Mutating a Minibinder Against an HK97 gp10 Family Phage Protein

The target, an HK97 gp10 family phage protein from a Candidatus Melainabacteria bacterium, possibly a single domain of it: MTDDFEQALAFETLAASLKMDQKAAADMVEQLARMLNSCLPDSVEIKRGGNIFSKEKPVEQMTIKFDDSHYQIVKVSNGRYSAKHLKMVRGVALKTTEMPFDKCFNEIVENLAKMAENNAAARMALNKFVLG

The starting binder, 85 residues long: NKEIRRKLKRLAQMRKLSKLQVLIQMVAISQKFDKKARKAKSPEEYERAKREEEEEYEELAKEAKEFMKFFEEEAKELLKELKKQ

Predicted structure:
């Protein structure tokens, strides 16, 4: 239905305009770390805080590694993160660029999409979900 | 009104995390079966690896479809509540 489609677009526009609060950012960093560590452990390095008796082991620093780009996310305070892009050539960072957390997150998504470039039939359904 | 905006934020974050989960799993599936294909010693082993990869993508697509339905239904409800205000 055209009406339902227009409502979905309105939600997407409104959701994109909403600023992420401190709790949301922390939750996204923790979930990203858990997903990458579970599914792509060779693509991530995670440093966690807390002591051995603490129930909470928050992410203090996370480096996400792609062939020619590393992304480094560092906790500044609760719910606040700094982000950097490192241009990598032969394992050496030639250029470091600071960027907003939201931009870093989107670039990580873009790089993951480039890595997942196969299987047209199942991918058509997944692309609509991921891109839509 | 403030509660509805908070619910929208939460839903948008859940949707973003679900897309990320699917994407990360797509990458993991691709790398897993690239390794299997490179180790294949016969055309039969290569074809088996490709069939297994397709099956995993199909299962992931089913999960993604369920996420899509959930978010569409929740978005409708919240937008209706917002219009009542």
């Amino acid at each position: 239905m055209t009406d339902d489609f227009e409502q979905a677009l309105a939600f997407e526009t409104l959701a994109a305009s909403l600023k992420m609060d401190q709790k949301a950012a922390a939750d996204m960093v923790e979930q990203l770390a858990r997903m990458l560590n579970s599914c792509l452990p060779d693509s991530v390095e995670i440093k966690r805080g807390g002591n051995i008796f603490s129930k909470e082991k928050p992410v203090e620093q996370m480096t996400i590694k792609f062939d020619d780009s590393h992304y480094q996310i560092v906790k500044v305070s609760n719910g606040r993160y700094s982000a950097k892009h490192l241009k990598m050539v032969r394992g050496v960072a030639l250029k470091t660029t600071e960027m907003p957390f939201d931009k870093c997150f989107n670039e990580i998504v873009e790089n993951l999409a480039k890595m997942a470039e196969n299987n047209a039939a199942a991918r058509m359904a997944l692309n609509k979900f991921v891109l839509g | 009104n403030k509660e509805i905006r908070r619910k929208l934020k939460r839903l948008a974050q859940m949707r973003k995390l679900s897309k990320l989960q699917v994407l990360i799993q797509m990458v993991a599936i691709s790398q897993k079966f690239d390794k299997k294909a490179r180790k294949a010693k016969s055309p039969e082993e290569y074809e088996r690896a490709k069939r297994e990869e397709e099956e995993e993508y199909e299962e992931l697509a089913k999960e993604a479809k369920e996420f899509m339905k959930f978010f569409e239904e929740e978005a409708k409800e919240l937008l209706k509540e917002l219009k009542k205000q």

The site was largely helical and hydrophobic. The binder's first helix ran from target F11 and L18, past M28 and M35, to a surface lined by target L40, V109, L112 and A116. Its second helix covered target L126 and F129 and also reached F11. Nothing was measured in a laboratory: every structure and outcome here was computed.

Each variant carried mutations in the binder and was compared with the baseline, the best design up to that point.

The K9M, D34Q, A61P, L79I variant looked like a worse binder than the baseline in the prediction. Binder M9 and I79 preserved the contacts with target L18 and F11, and position 34 remained outside the interface. P61, however, lost alanine's contact with target L126. Proline lacks the backbone NH that a helix needs, making it a plausible cause.

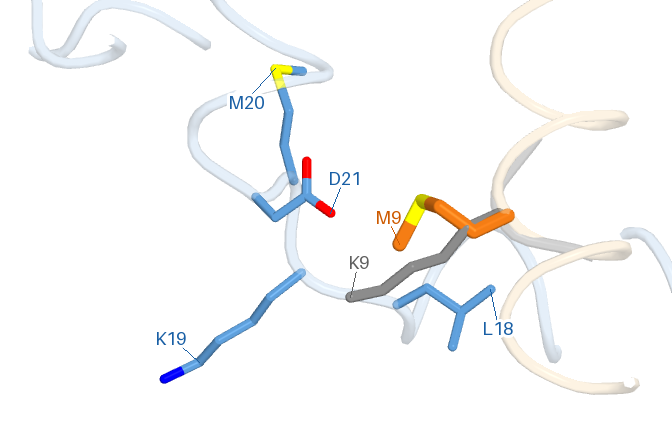
K9M beside target L18, K19, M20 and D21, with the old side chain gray, the new one orange and the target blue, as in all close-ups. The close-ups each come from a single predicted structure, whose polar contacts are dashed; a bond that most other predictions lack is treated as absent in the text.

The predicted outcome of K9N, Q13Y, S18K and L23I was a loss of binding. Binder N9 still met target L18, Y13 kept a hydrogen bond to target D27, and K18 leaned against target F129. At position 23, isoleucine exchanged target V109 for V130. Its branch near the backbone may have suited this hollow less well than leucine's shape.

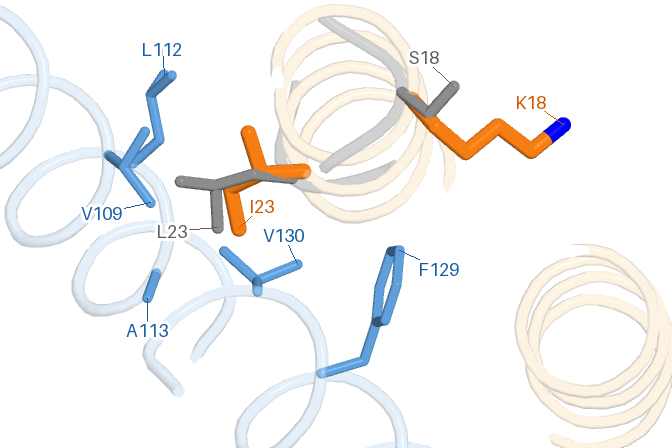
L23I and S18K with target V109, L112, A113, F129 and V130.

Grafting R15N and Y57W onto the baseline left its modelled grip about the same. Binder N15 stayed against target F11 but gave up the salt bridge to target E12, while W57 moved from target N119 and A122 to L126. Neither original interaction appeared essential.

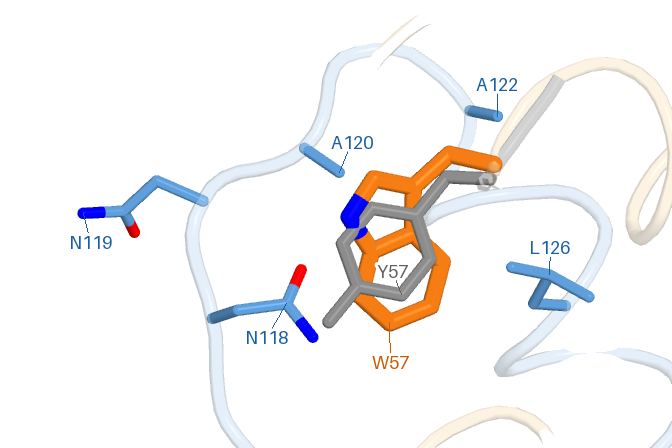
Y57W with target N118, N119, A120, A122 and L126.

M26F with A64G weakened the computed binding. Flexible binder M26 had reached target A116 and L126, whereas the rigid phenylalanine ring lay against A125 and L126. Glycine at 64 removed the methyl group resting on target F129, and it also tends to destabilize helices. Either mutation could have been responsible.

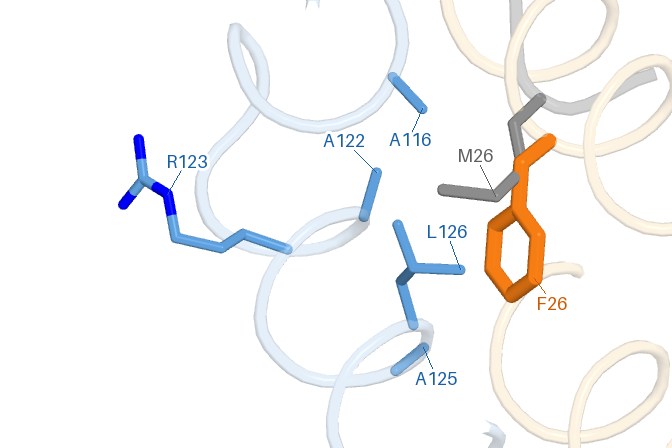
M26F with target A116, A122, R123, A125 and L126.

The Q13E, I24L, V27L, Y57H variant was predicted to be a weaker binder. Binder Q13 had hydrogen-bonded to target D27 and the backbone of A24. Glutamate lost those bonds and set a negative charge beside D27, probably an unfavorable pairing. Binder L24 added a contact with target L112, L27 lost target L40, and H57 kept tyrosine's partners.

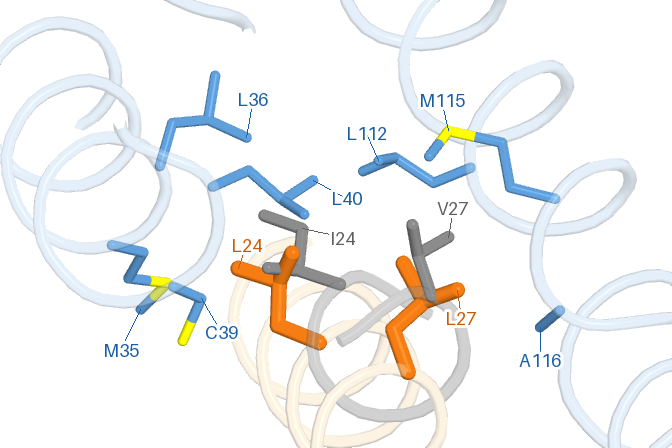
I24L and V27L with target M35, L36, C39, L40, L112, M115 and A116.

With E53N and M68V, the binder was computed to be comparable to the baseline. E53 had only grazed target N119, and the shorter V68 no longer reached target F129. Both contacts seemed dispensable, perhaps because other binder residues still surrounded F129.

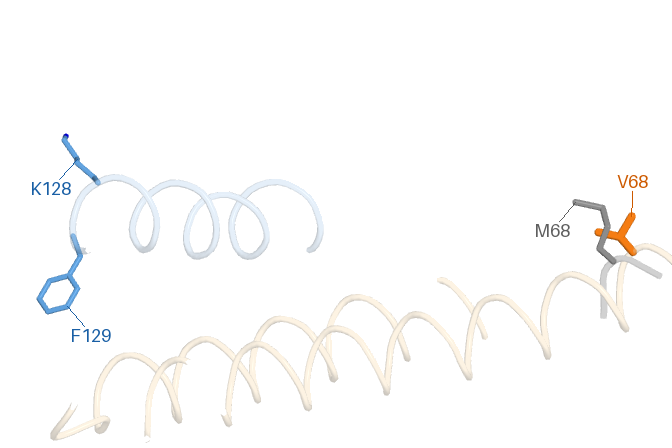
M68V with target K128 and F129.

The Y57F, F67L variant looked neither better nor worse in the model. Without its hydroxyl, the binder's ring at 57 shifted from target N119 and A122 to R123 and L126. Leucine at 67 still touched target F129, suggesting that an aliphatic side chain could serve there.

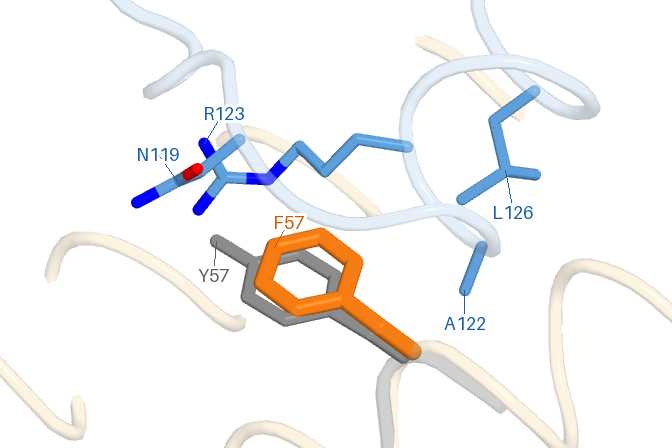
Y57F with target N119, A122, R123 and L126.

The expected outcome of V22A, I24V, L60I and A75R was a loss of binding. Binder V24 retained its partners, but positions 22, 60 and 75 lost target F129, L126 and F11, respectively. The whole binder shifted, and L8, L11 and A12 lost contacts too. The cost probably came from poorer hydrophobic packing spread across both helices.

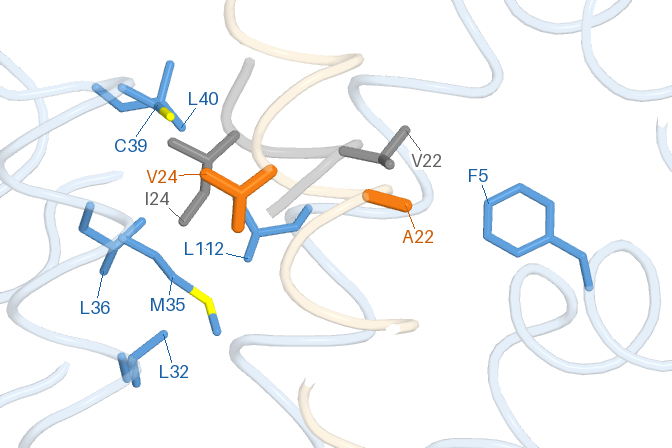
I24V and V22A with target F5, L32, M35, L36, C39, L40 and L112.

Adding K19D, V22A, L23M and V27P greatly loosened the predicted grip. The binder could not be placed reliably, so its new contacts were unknown. In the baseline, binder K19 had hydrogen-bonded to the backbone of target V130 and G132, and V27 had nestled among target L40, L112, M115 and A116. A charge reversal and a helix-breaking proline at those positions were both likely liabilities.

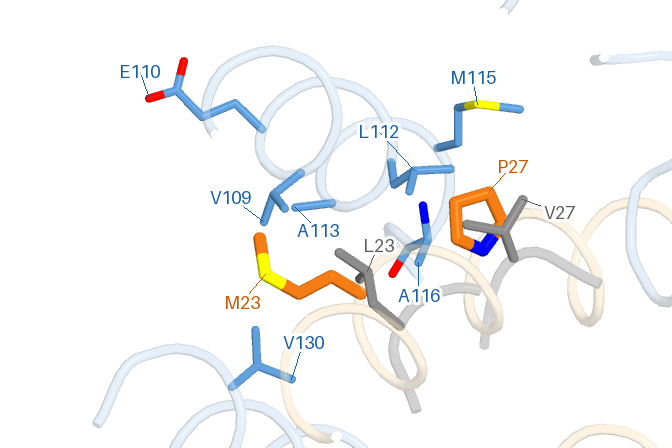
L23M and V27P laid onto the baseline's pose, with target V109, E110, L112, A113, M115, A116 and V130.

Together, Q13P, Q21Y, K76L and L79I weakened the modelled binding. Binder P13 kept contact with target A24 but lost M28 and glutamine's hydrogen bonds. Y21 still lay against target M35, although binder L20 no longer did. L76 and I79 met target Q7 in place of the D4 salt bridge and the F11 contact. The losses were too scattered to assign to one mutation.

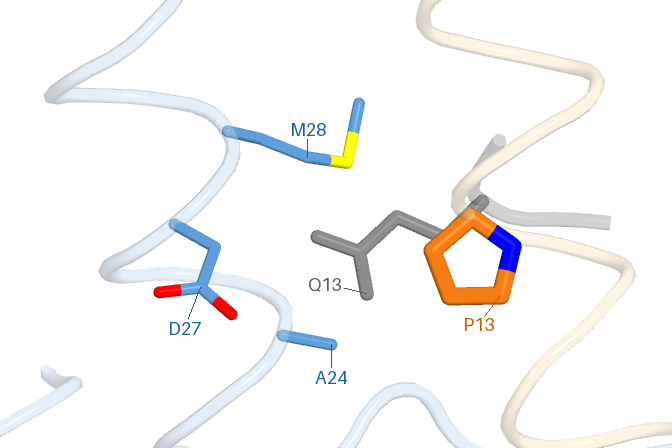
Q13P with target A24, D27 and M28.

The A12V, L23I variant was a weaker binder by prediction. Binder V12 remained against target A15. I23 again traded target V109 for V130, and neighboring binder I24 lost target L40. The repeated pattern suggested a preference for leucine at 23. A new salt bridge from binder K16 to target D102 did not rescue the variant.

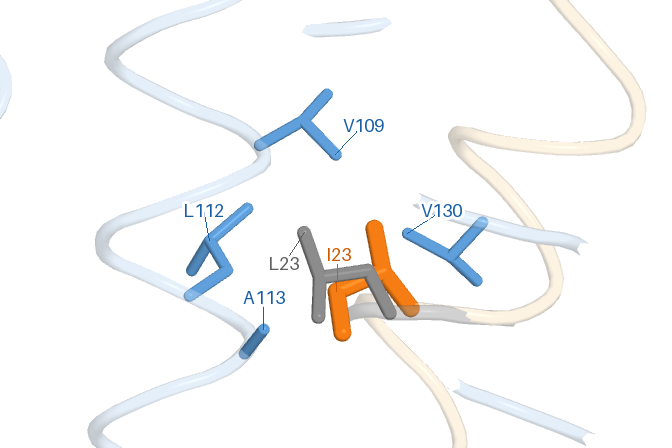
L23I with target V109, L112, A113 and V130.

With L23M and M68Q, the binder was computed to fall below the baseline. M23 kept all of leucine's partners and added target V130, and Q68 still touched target F129, while binder K76 lost its salt bridge to target D4. These contacts did not clearly explain the decline. Since position 68 had already tolerated a mutation, suspicion fell on 23.

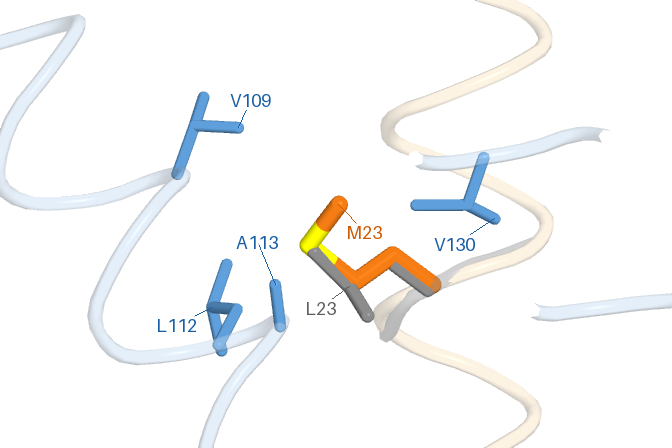
L23M with target V109, L112, A113 and V130.

The K16R, L20G, V22A, A64E variant looked far worse in the prediction. Binder R16 formed a salt bridge with target D102 and a hydrogen bond with N106, but left M28. Glycine removed the L20 side chain that had filled the space among target L32, M35 and F105. Binder positions 19, 22, 64 and 68 all lost target F129. New polar bonds apparently could not replace so much hydrophobic contact.

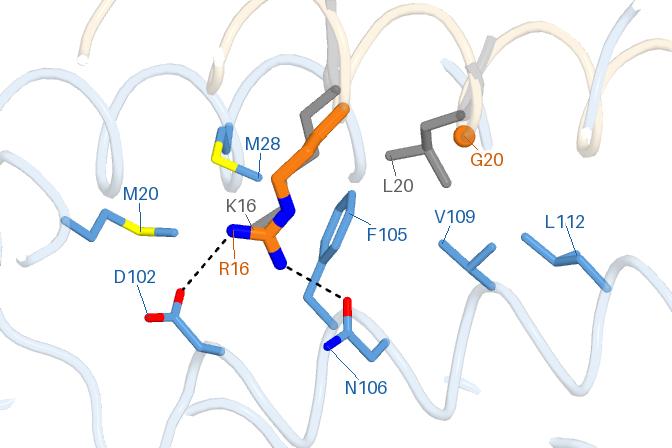
K16R and L20G with target M20, M28, D102, F105, N106, V109 and L112.

The modelled outcome of L20V with A61P was a loss of binding. The shorter binder V20 reached target F105 but not L32 or M35, and P61 again lost target L126. The binder shifted, breaking contacts with target F11 and D4. An underfilled pocket, a distorted helix or both could account for this.

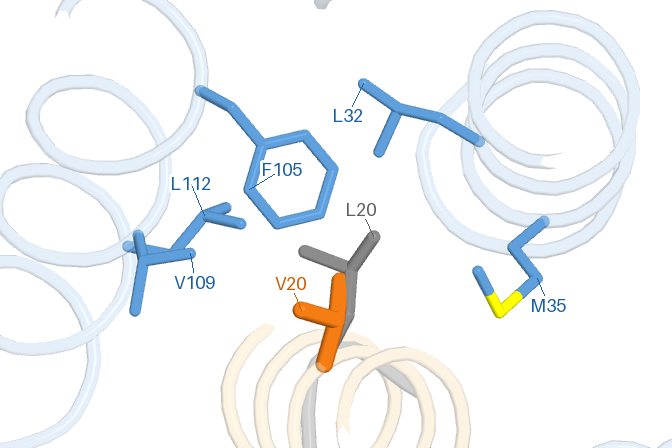
L20V with target L32, M35, F105, V109 and L112.

Introducing Q13Y and K65H improved the predicted grip. Binder Y13 kept the hydrogen bond to target D27, laid its ring against A24, D27 and M28, and bonded to the backbone of M28 instead of A24. Position 65 had no steady contact before or after, so tyrosine, which offers both a broad surface and a hydroxyl, was the likelier cause. Its earlier appearance in a weaker variant may have been masked by companions such as L23I. Both mutations entered the baseline.

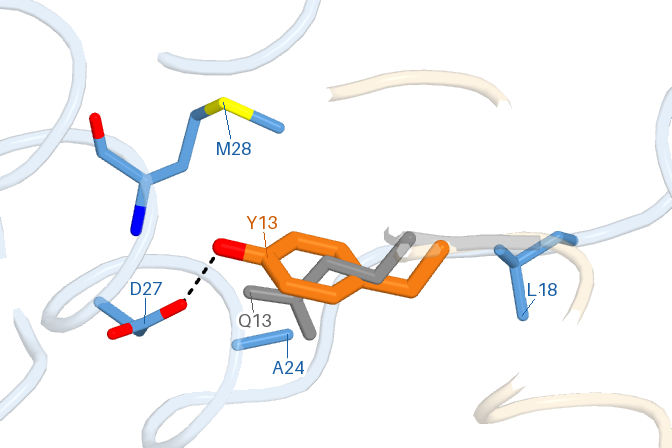
Q13Y with target L18, A24, D27 and M28.

K9R, S30A, E58S and M68Q further strengthened the computed binding. Binder R9 and Q68 kept their contacts with target L18 and F129, while A30 and S58 just brushed target M115 and A122. The clearer gains involved unmutated residues: binder E54 met target A120 and hydrogen-bonded to the backbone of A121, and Y57 reached target N118. The second helix may have settled closer to this loop, though no single mutation could be credited. All four were carried forward.

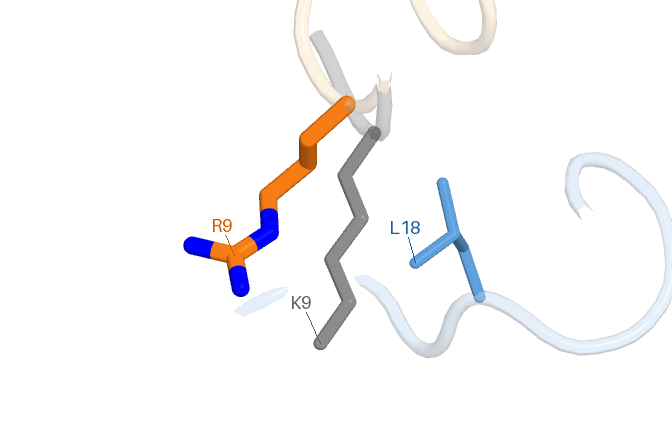
K9R beside target L18.

The R15I, A64G variant was predicted to bind more weakly than this new baseline. Binder I15 lost the salt bridge to target E12, G64 scarcely reached target F129, and the recently gained loop contacts disappeared. Because R15N had shed the same salt bridge with little effect, glycine was the stronger suspect.

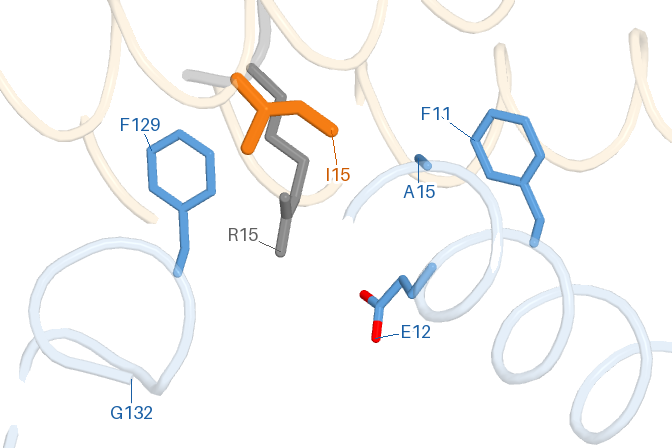
R15I with target F11, E12, A15, F129 and G132.

The best design overall, predicted to bind better than the start, carried K9R, Q13Y, S30A, E58S, K65H and M68Q: NKEIRRKLRRLAYMRKLSKLQVLIQMVAIAQKFDKKARKAKSPEEYERAKREEEEEYSELAKEAHEFQKFFEEEAKELLKELKKQ

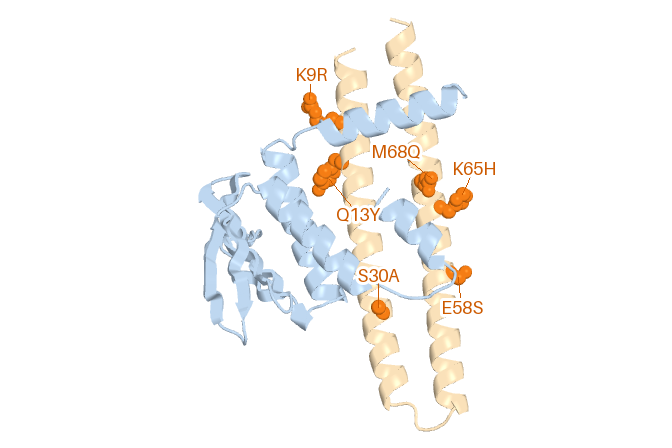
The final complex, with the target pale blue, the binder pale orange and the side chains that differ from the start as orange spheres.

For this target, the predictions favored a hydrophobic core on the binder's first helix: L20 against target L32, M35 and F105, L23 against V109, L112 and A113, and I24 and V27 around L40. Every variant altering these positions fared worse, although always with other mutations present. Binder V22, M26, L60 and small alanines at 61 and 64 covered target L126 and F129, while L8, L11, A75 and L79 surrounded target F11.

At the edges, the predictions favored tyrosine at binder position 13, hydrogen-bonded to target D27, and contact between binder E54 and Y57 and the target loop from N118 to A121. Position 57 accepted other aromatic rings, and 67 and 68 tolerated smaller or, at 68, polar side chains. The predictions argued against proline or glycine in the contacting helices, a negative charge beside target D27, and giving up hydrophobic packing for a salt bridge.